Side-chain substitutions in a nanobody against a toxin

The target was a toxin, or possibly one domain of it, with this sequence: MVQCKFTNSAKRDLEDITDYTLKHWGRQQTIKYLDEIHNKAMALSLNPNIGTLRNDIYPTLLSFPTKKHILYYLKQEYGIIIVRVLHKHMYYKLHNFPNLNNLK

The starting binder was a nanobody (VHH) with this sequence: QVQLVESGGGMVQPGGSLRLSCAASGFTFSSYIMSWVRRAPGKGPEWVSYIWPSGGYGYYADSVKGRFTISRDNAKNTLYLQMNSLKPEDTALYYCARVDTSTYENDYWGQGTQVTVSS

Co-folded model of the target and the binder:
């Protein structure tokens, strides 16, 4: 079975999303939204090419939206690695992404 | 028919460690979000952590971040909670719970395992 991995930066993004949504939506809606994100990430691991190429940010970087966030990811031999999970309306530059040449 | 059985509780001094286990049966364990919930004396339930079916992530209440680690072994139908740097305020009855996929509420609970942290 293919794998979907998350960088430390992506894990921190998910933690920030969790903290925000717990405060504003409560636990039930938070778990539901995180489950939607998780299910989308697994679907992308099975079919990575449905994302949008973001060569403007980093070569071969792909993006795919969720309800309120965008999953940024790279294809890997095992599946995908999610590098950031960022709010849809935020401006992003190369420095907002970790060193992608050392991904595991 | 769903069963969740916690174990691994006990008495420990502040700063100590415990590892809780939860044996699951009667359902497809690998398909469910699982959680740990605790109930301190005189208080209502407090969620502690939850973990996705693939086991890649745990999410934690602020009160336990950096000290507790949730994990699962889907081949053994077992949920774990590694508790390090225990404090007296971690004293509680700890429950393993299954998260319903439709409502995202806990739908089945174990009987709990007691953790007591005192000098």
């Amino acid at each position: 079975m293919v794998q979907c991995k998350f960088t430390n930066s992506a894990k921190r993004d998910l933690e920030d999303i969790t903290d925000y949504t717990l405060k504003h939506w409560g636990r039930q809606q938070t778990i539901k939204y995180l489950d939607e994100i998780h299910n989308k990430a697994m679907a992308l691991s099975l079919n990575p090419n449905i994302g949008t190429l973001r060569n403007d940010i980093y070569p071969t970087l792909l993006s795919f939206p969720t309800k309120k966030h965008i999953l940024y990811y790279l294809k890997q031999e095992y599946g995908i690695i999610i590098v950031r999970v960022l709010h849809k309306h935020m401006y992003y530059k190369l420095h907002n992404f970790p060193n992608l040449n050392n991904l595991k | 028919q769903v069963q969740l059985v916690e174990s691994g509780g006990g008495m420990v001094q502040p700063g100590g460690s415990l590892r809780l286990s939860c044996a699951a049966s009667g359902f497809t364990f690998s398909s469910y979000i699982m959680s740990w919930v605790r109930r301190a004396p005189g208080k209502g339930p407090e969620w502690v952590s939850y973990i996705w079916p693939s086991g890649g992530y745990g999410y934690y209440a602020d009160s336990v971040k950096g000290r507790f680690t949730i994990s699962r072994d889907n081949a053994k139908n077992t949920l774990y909670l590694q508790m390090n740097s225990l404090k007296p305020e971690d004293t509680a009855l700890y429950y393993c719970a299954r998260v319903d996929t439709s409502t995202y509420e806990n739908d089945y609970w174990g009987q709990g395992t007691q953790v007591t942290v005192s000098s």

Residues are numbered sequentially along each chain, without an antibody numbering scheme. All structures and changes in binding described here were predicted by computation, and none was measured.

The site was mostly helical, covering target residues from K11 to L22 and from R27 to M42, with a strand alongside. In the starting model, the binder's CDR2 laid Y50, W52, Y57 and Y59 across a largely nonpolar surface that included target F6, L14, I31 and L34. Binder I33 in CDR1 and T103 and Y104 in CDR3 met the target between Q28 and D35. From the framework, W47 rested on target L22 and R27, while K65 formed a salt bridge with target D19, which also lay near the like charge of binder D62.

Each candidate was compared with the current lead, initially the starting design. The first carried W52Y, replacing a CDR2 tryptophan that lay against target L34, D35 and H38 and hydrogen-bonded to D35. The substitution was predicted to diminish binding sharply. The model could not place this candidate with confidence, so the cause was uncertain, though tyrosine may have put its hydroxyl in unsuitable surroundings.

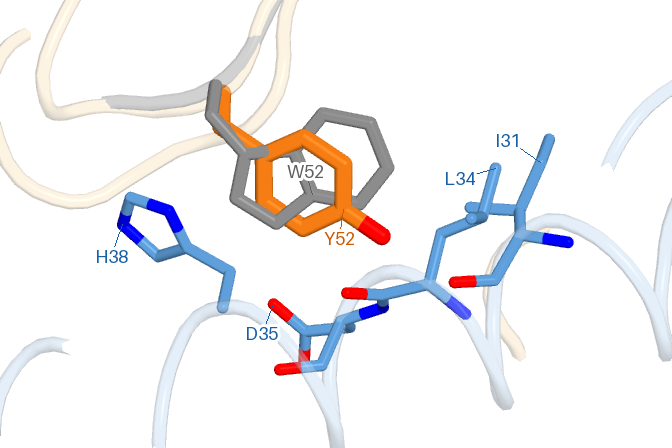
W52Y laid onto the earlier design's pose, with the old side chain gray, the new one orange and target I31, L34, D35 and H38 blue. Here and below, any dashes link polar atoms that lie close in one sampled model; only those that persist from model to model count as bonds in the text.

Y50F removed the hydroxyl from a CDR2 tyrosine that touched target I31. Predicted binding was about the same, and the current lead was kept. Phenylalanine still met I31 and also reached target L34, suggesting that the ring did most of the work at this stage.

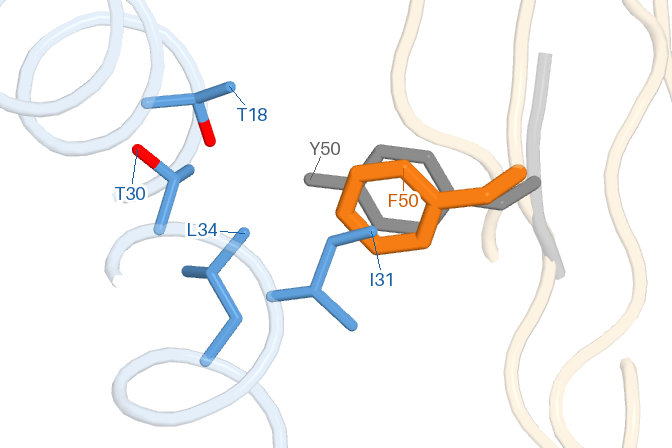
Y50F beside target T18, T30, I31 and L34.

W52F put a smaller, wholly nonpolar ring in place of the tryptophan on target L34, D35 and H38. The modelled interaction held roughly steady, and the substitution was not adopted. Phenylalanine touched the same residues without the hydrogen bond to D35, so that bond appeared dispensable. The contrast with tyrosine pointed to the hydroxyl as the earlier problem.

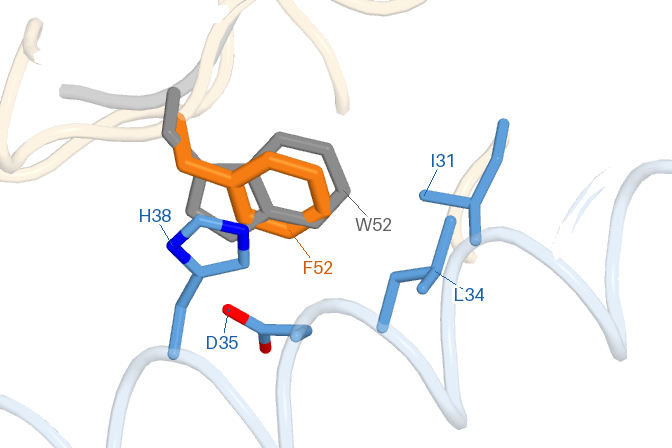
W52F with target I31, L34, D35 and H38.

W52K brought a flexible, positively charged chain to the same spot beside target L34, D35 and H38. By the model, this candidate was far less likely to bind. No reliable pose emerged. Although the acidic D35 was close, shielding a charge from water at this position probably cost more than any salt bridge could repay.

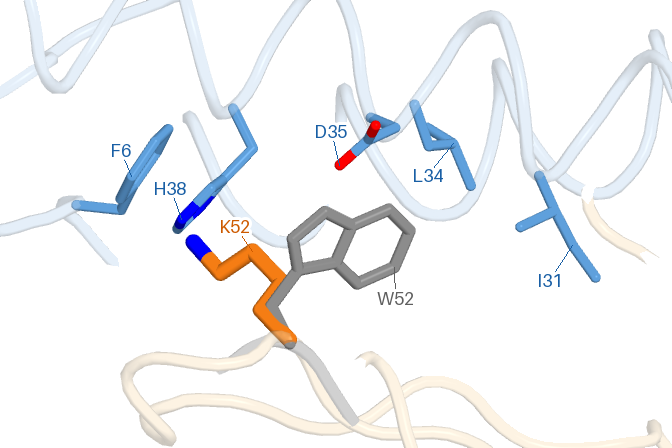
W52K laid onto the earlier design's pose, near target F6, I31, L34, D35 and H38.

Further along CDR2, Y57D exchanged a tyrosine resting on target F6 and K11 for aspartate. The modelled interaction got much weaker, and the arrangement of the complex was uncertain. A short acid presumably could not replace the ring's broad packing surface, even with a target lysine nearby.

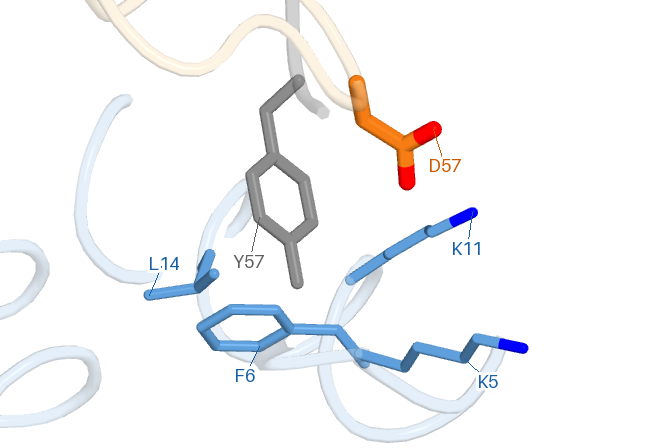
Y57D laid onto the earlier design's pose, near target K5, F6, K11 and L14.

In CDR3, Y104V replaced a tyrosine that lay along target I31, K32 and D35 and hydrogen-bonded to D35. Predicted binding fell steeply, and the model found no convincing placement. Valine is short and branched, with no polar group on its side chain, so it likely lacked both the reach and the chemistry for this part of the helix.

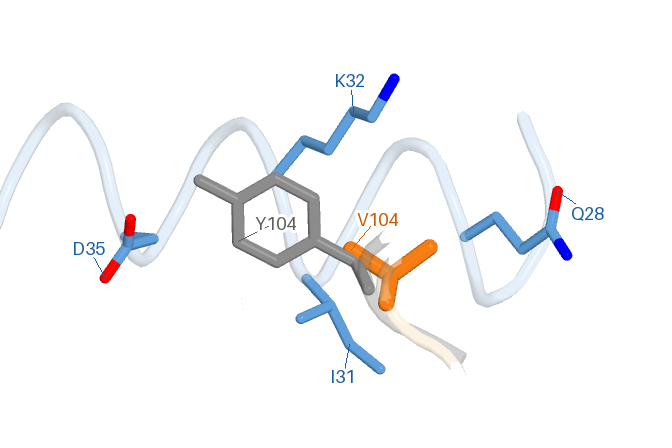
Y104V with target Q28, I31, K32 and D35.

W52M substituted methionine for the tryptophan contacting target L34, D35 and H38. The candidate was about as likely to bind, by the model, and tryptophan stayed. Like phenylalanine, methionine preserved the packing and gave up the hydrogen bond. In this setting, a sizeable nonpolar side chain seemed sufficient.

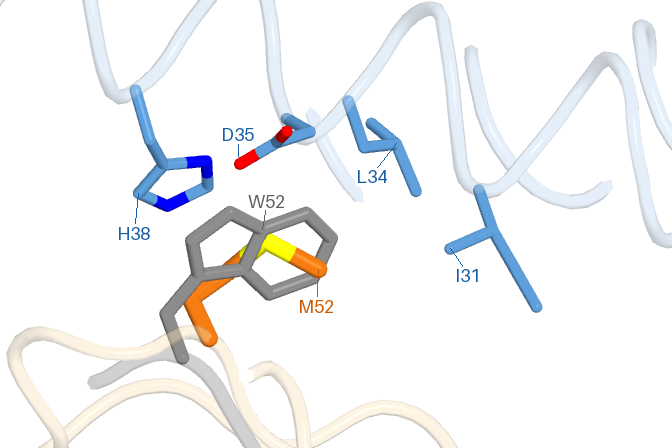
W52M beside target I31, L34, D35 and H38.

In CDR1, I33L moved the branch point of a side chain that touched target D35. This was predicted to boost binding greatly, and the candidate became the current lead. Leucine rested on target I31 instead, a more natural partner for a hydrocarbon. Binder W52 changed partners too: it left D35, gained packing against target F6 and L14, and hydrogen-bonded to the backbone of target L34. Much of the benefit may therefore have been indirect, with leucine letting the tryptophan settle further into the hydrophobic surface.

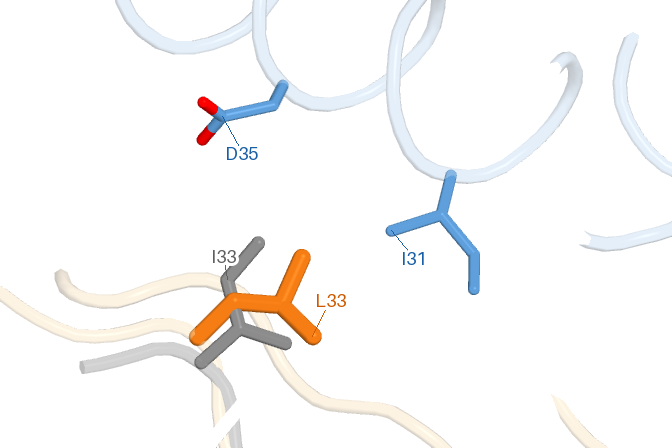
I33L with target I31 and D35.

With L33 in place, Y104H put histidine where tyrosine contacted target I31, K32 and D35 and hydrogen-bonded to D35. The modelled interaction got stronger, and H104 was carried forward. Histidine kept those contacts, and the position gained a backbone hydrogen bond to target Q28. Elsewhere, binder Y59 reached target I31, and binder D62 no longer sat close to target D19. The smaller polar ring plausibly allowed a closer fit, with less repulsion between the two acids.

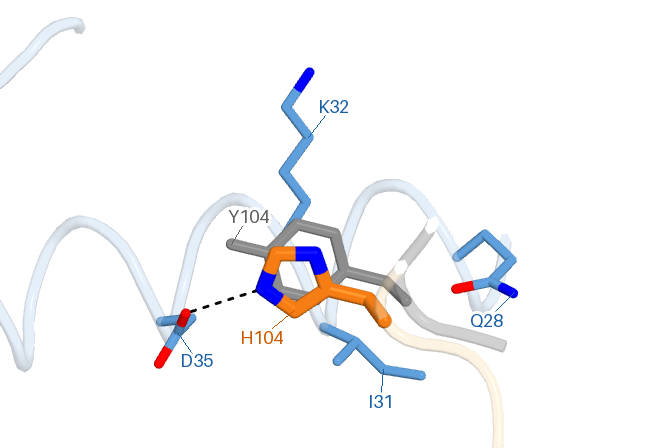
Y104H beside target Q28, I31, K32 and D35.

W52M was then tried in the current lead, where the tryptophan touched target F6, L14, L34, I37 and H38 and bonded to the L34 backbone. This time it was predicted to diminish binding severely, leaving no trustworthy pose. Methionine had matched tryptophan in the earlier arrangement but apparently could not fill its expanded role. A substitution tolerated in one design can be costly once other residues change.

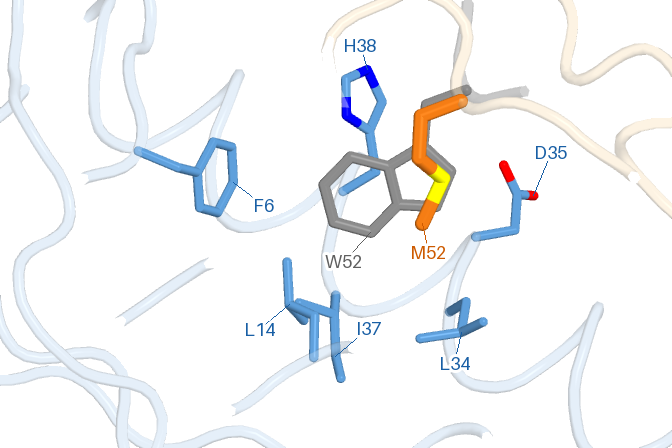
W52M among target F6, L14, L34, D35, I37 and H38.

W52L offered a branched hydrocarbon to the same pocket, lined by target F6, L14, L34, I37 and H38. The modelled interaction became far weaker. Leucine retained only H38, while binder S54 lost target M42 and binder Y59 lost target I31. Binder Y57 gained contact with target K11, and binder K65 a salt bridge to target E15, but these did not compensate. Leucine seemed too small to span the pocket.

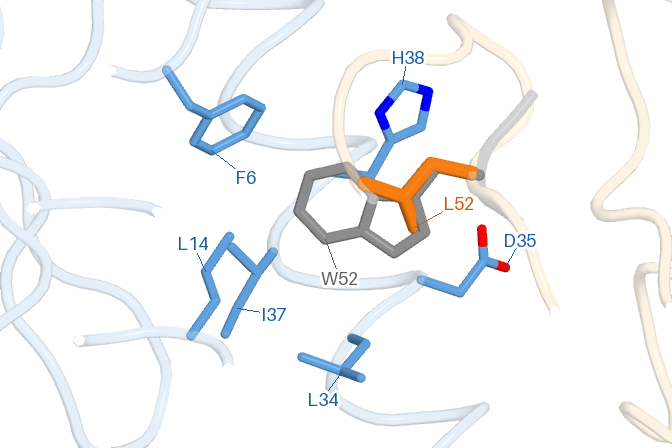
W52L among target F6, L14, L34, D35, I37 and H38.

H104E placed glutamate where histidine lay on target I31, K32 and D35, with hydrogen bonds to Q28 and D35. The model rated this candidate much less likely to bind and could not position it reliably. Repulsion from D35 was a likely cause. Glutamate also shared valine's lack of a flat ring able to donate a hydrogen bond.

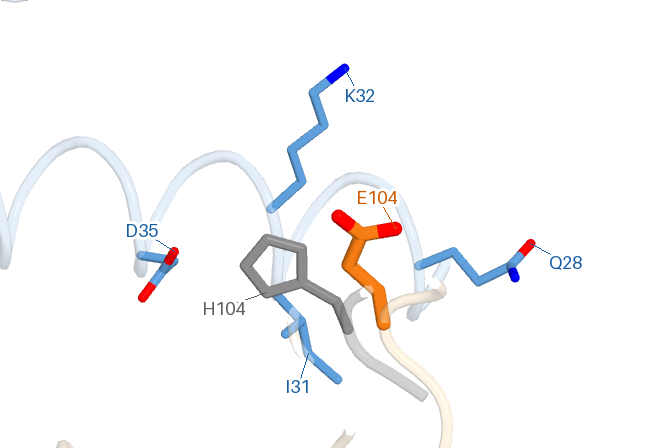
H104E with target Q28, I31, K32 and D35.

Y59F took the hydroxyl off a CDR2 tyrosine that now touched target T18, I31 and L34. Predicted binding hardly moved, so the current lead stood. Phenylalanine kept T18 and L34 and traded I31 for target T30, while binder L33 picked up target D35. As at position 50, the ring appeared to matter more than its hydroxyl.

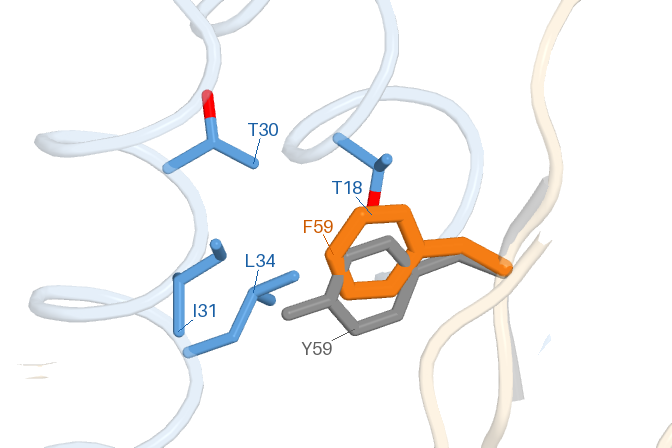
Y59F beside target T18, T30, I31 and L34.

G56L added a side chain at a CDR2 glycine that only grazed target F6 and K11. It was predicted to boost binding and joined L33 and H104 in the current lead. Leucine reached C4 and F6 on the target's strand. Binder L33 also gained contact with target D35, and binder S54 lost target M42. The improvement probably came from covering nonpolar surface that glycine had left open.

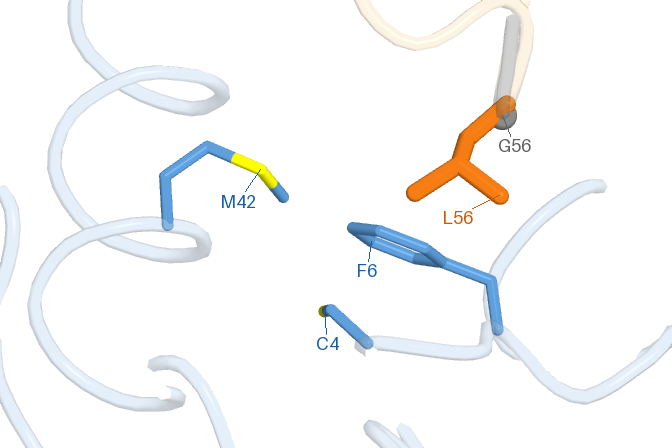
G56L with target C4, F6 and M42.

W52Q introduced a polar amide in place of the tryptophan that spanned target F6, L14, L34, I37 and H38. The modelled interaction weakened greatly, with no dependable structure to inspect. Glutamine could in principle donate a hydrogen bond to the L34 backbone, as tryptophan did, but it was presumably too small and polar for the surrounding side chains.

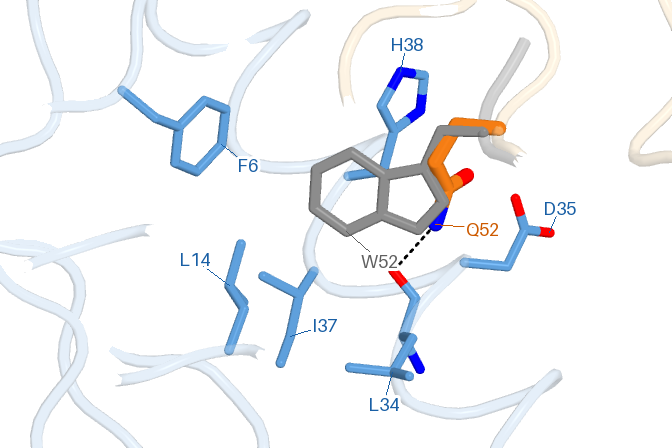
W52Q among target F6, L14, L34, D35, I37 and H38.

W52F was tried again, now replacing a tryptophan seated in that pocket and bonded to the backbone of target L34. The candidate was far less likely to bind, by the model, and its placement was uncertain. Phenylalanine had sufficed in the starting design, but the rearranged interface seemed to need tryptophan's larger ring system, its hydrogen bond, or both.

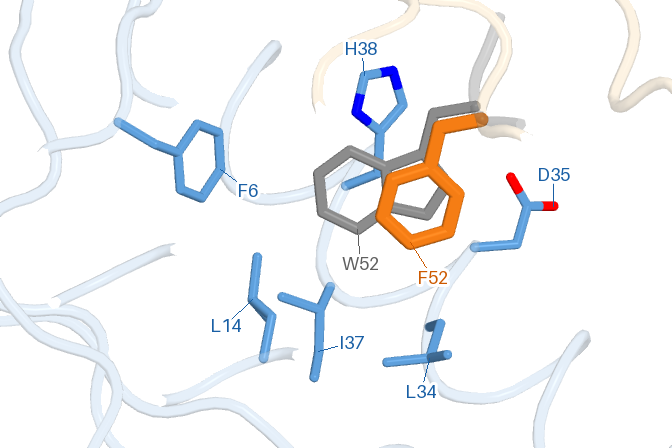
W52F among target F6, L14, L34, D35, I37 and H38.

S54F enlarged a CDR2 serine that touched target H38 and hydrogen-bonded to it. The substitution was predicted to diminish binding heavily, and the model settled on no clear pose. Phenylalanine cannot make the hydrogen bonds of a serine hydroxyl, and it may also have crowded the helix. Unlike position 56, this position was already in close contact before bulk was added.

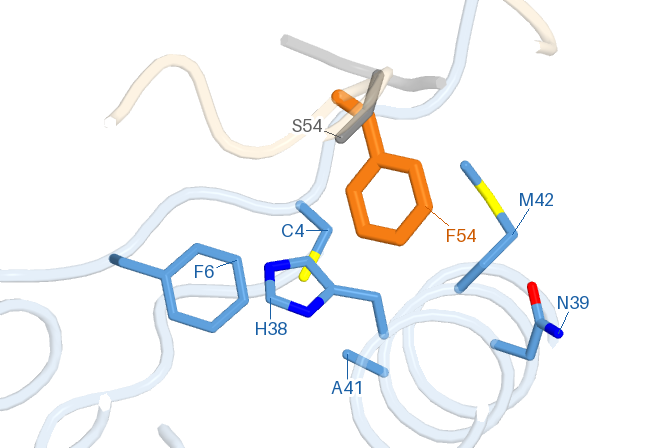
S54F with target C4, F6, H38, N39, A41 and M42.

Y57I replaced a tyrosine whose partners had changed since the start. It now lay against target L14, E15 and L34, hydrogen-bonding to T18 and to the backbone of L14 and E15. The modelled interaction got much weaker. Isoleucine touched target F6 and K11 instead and made none of those bonds. Binder W47 lost target L22 while binder E105 gained target Q28, suggesting a wider shift. Like aspartate, isoleucine probably lacked the reach and flat surface of tyrosine.

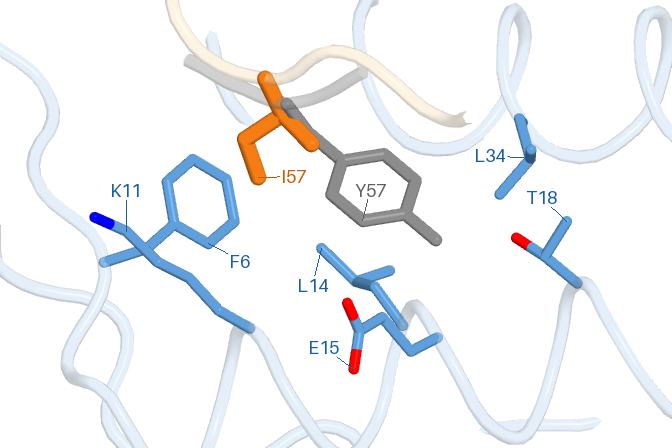
Y57I beside target F6, K11, L14, E15, T18 and L34.

The best design overall combined I33L, G56L and Y104H. It was far more likely to bind than the starting design, by the model, and its interface was predicted with confidence.

Its sequence was: QVQLVESGGGMVQPGGSLRLSCAASGFTFSSYLMSWVRRAPGKGPEWVSYIWPSGLYGYYADSVKGRFTISRDNAKNTLYLQMNSLKPEDTALYYCARVDTSTHENDYWGQGTQVTVSS

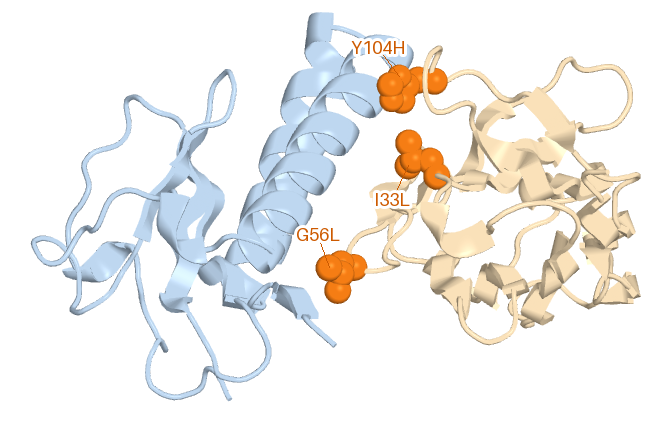
The whole final complex, with the target pale blue, the binder pale orange and the side chains from I33L, G56L and Y104H as orange spheres.

Against this target, the predictions favored an interface built around binder W52, filling the pocket of target F6, L14, L34, I37 and H38 and bonding to the L34 backbone. Leucine at binder position 33 appeared to enable that fit. They also favored leucine at 56 to cover target C4 and F6, tyrosine at 57 to pack and hydrogen-bond around target L14, E15 and T18, and a small polar serine at 54 beside target H38. At binder position 104, a ring able to hydrogen-bond to target D35 did best, with histidine ahead of tyrosine. Binder positions 50 and 59 each accepted tyrosine or phenylalanine when tested. Binder W47, P53, K65 and T103 supplied further contacts but were never varied.

The predictions disfavored lysine at binder position 52, acids or branched aliphatic side chains at 57 and 104, and a bulky ring at 54. Once W52 had settled into its pocket, every replacement tried there sharply lowered predicted binding, including those tolerated earlier.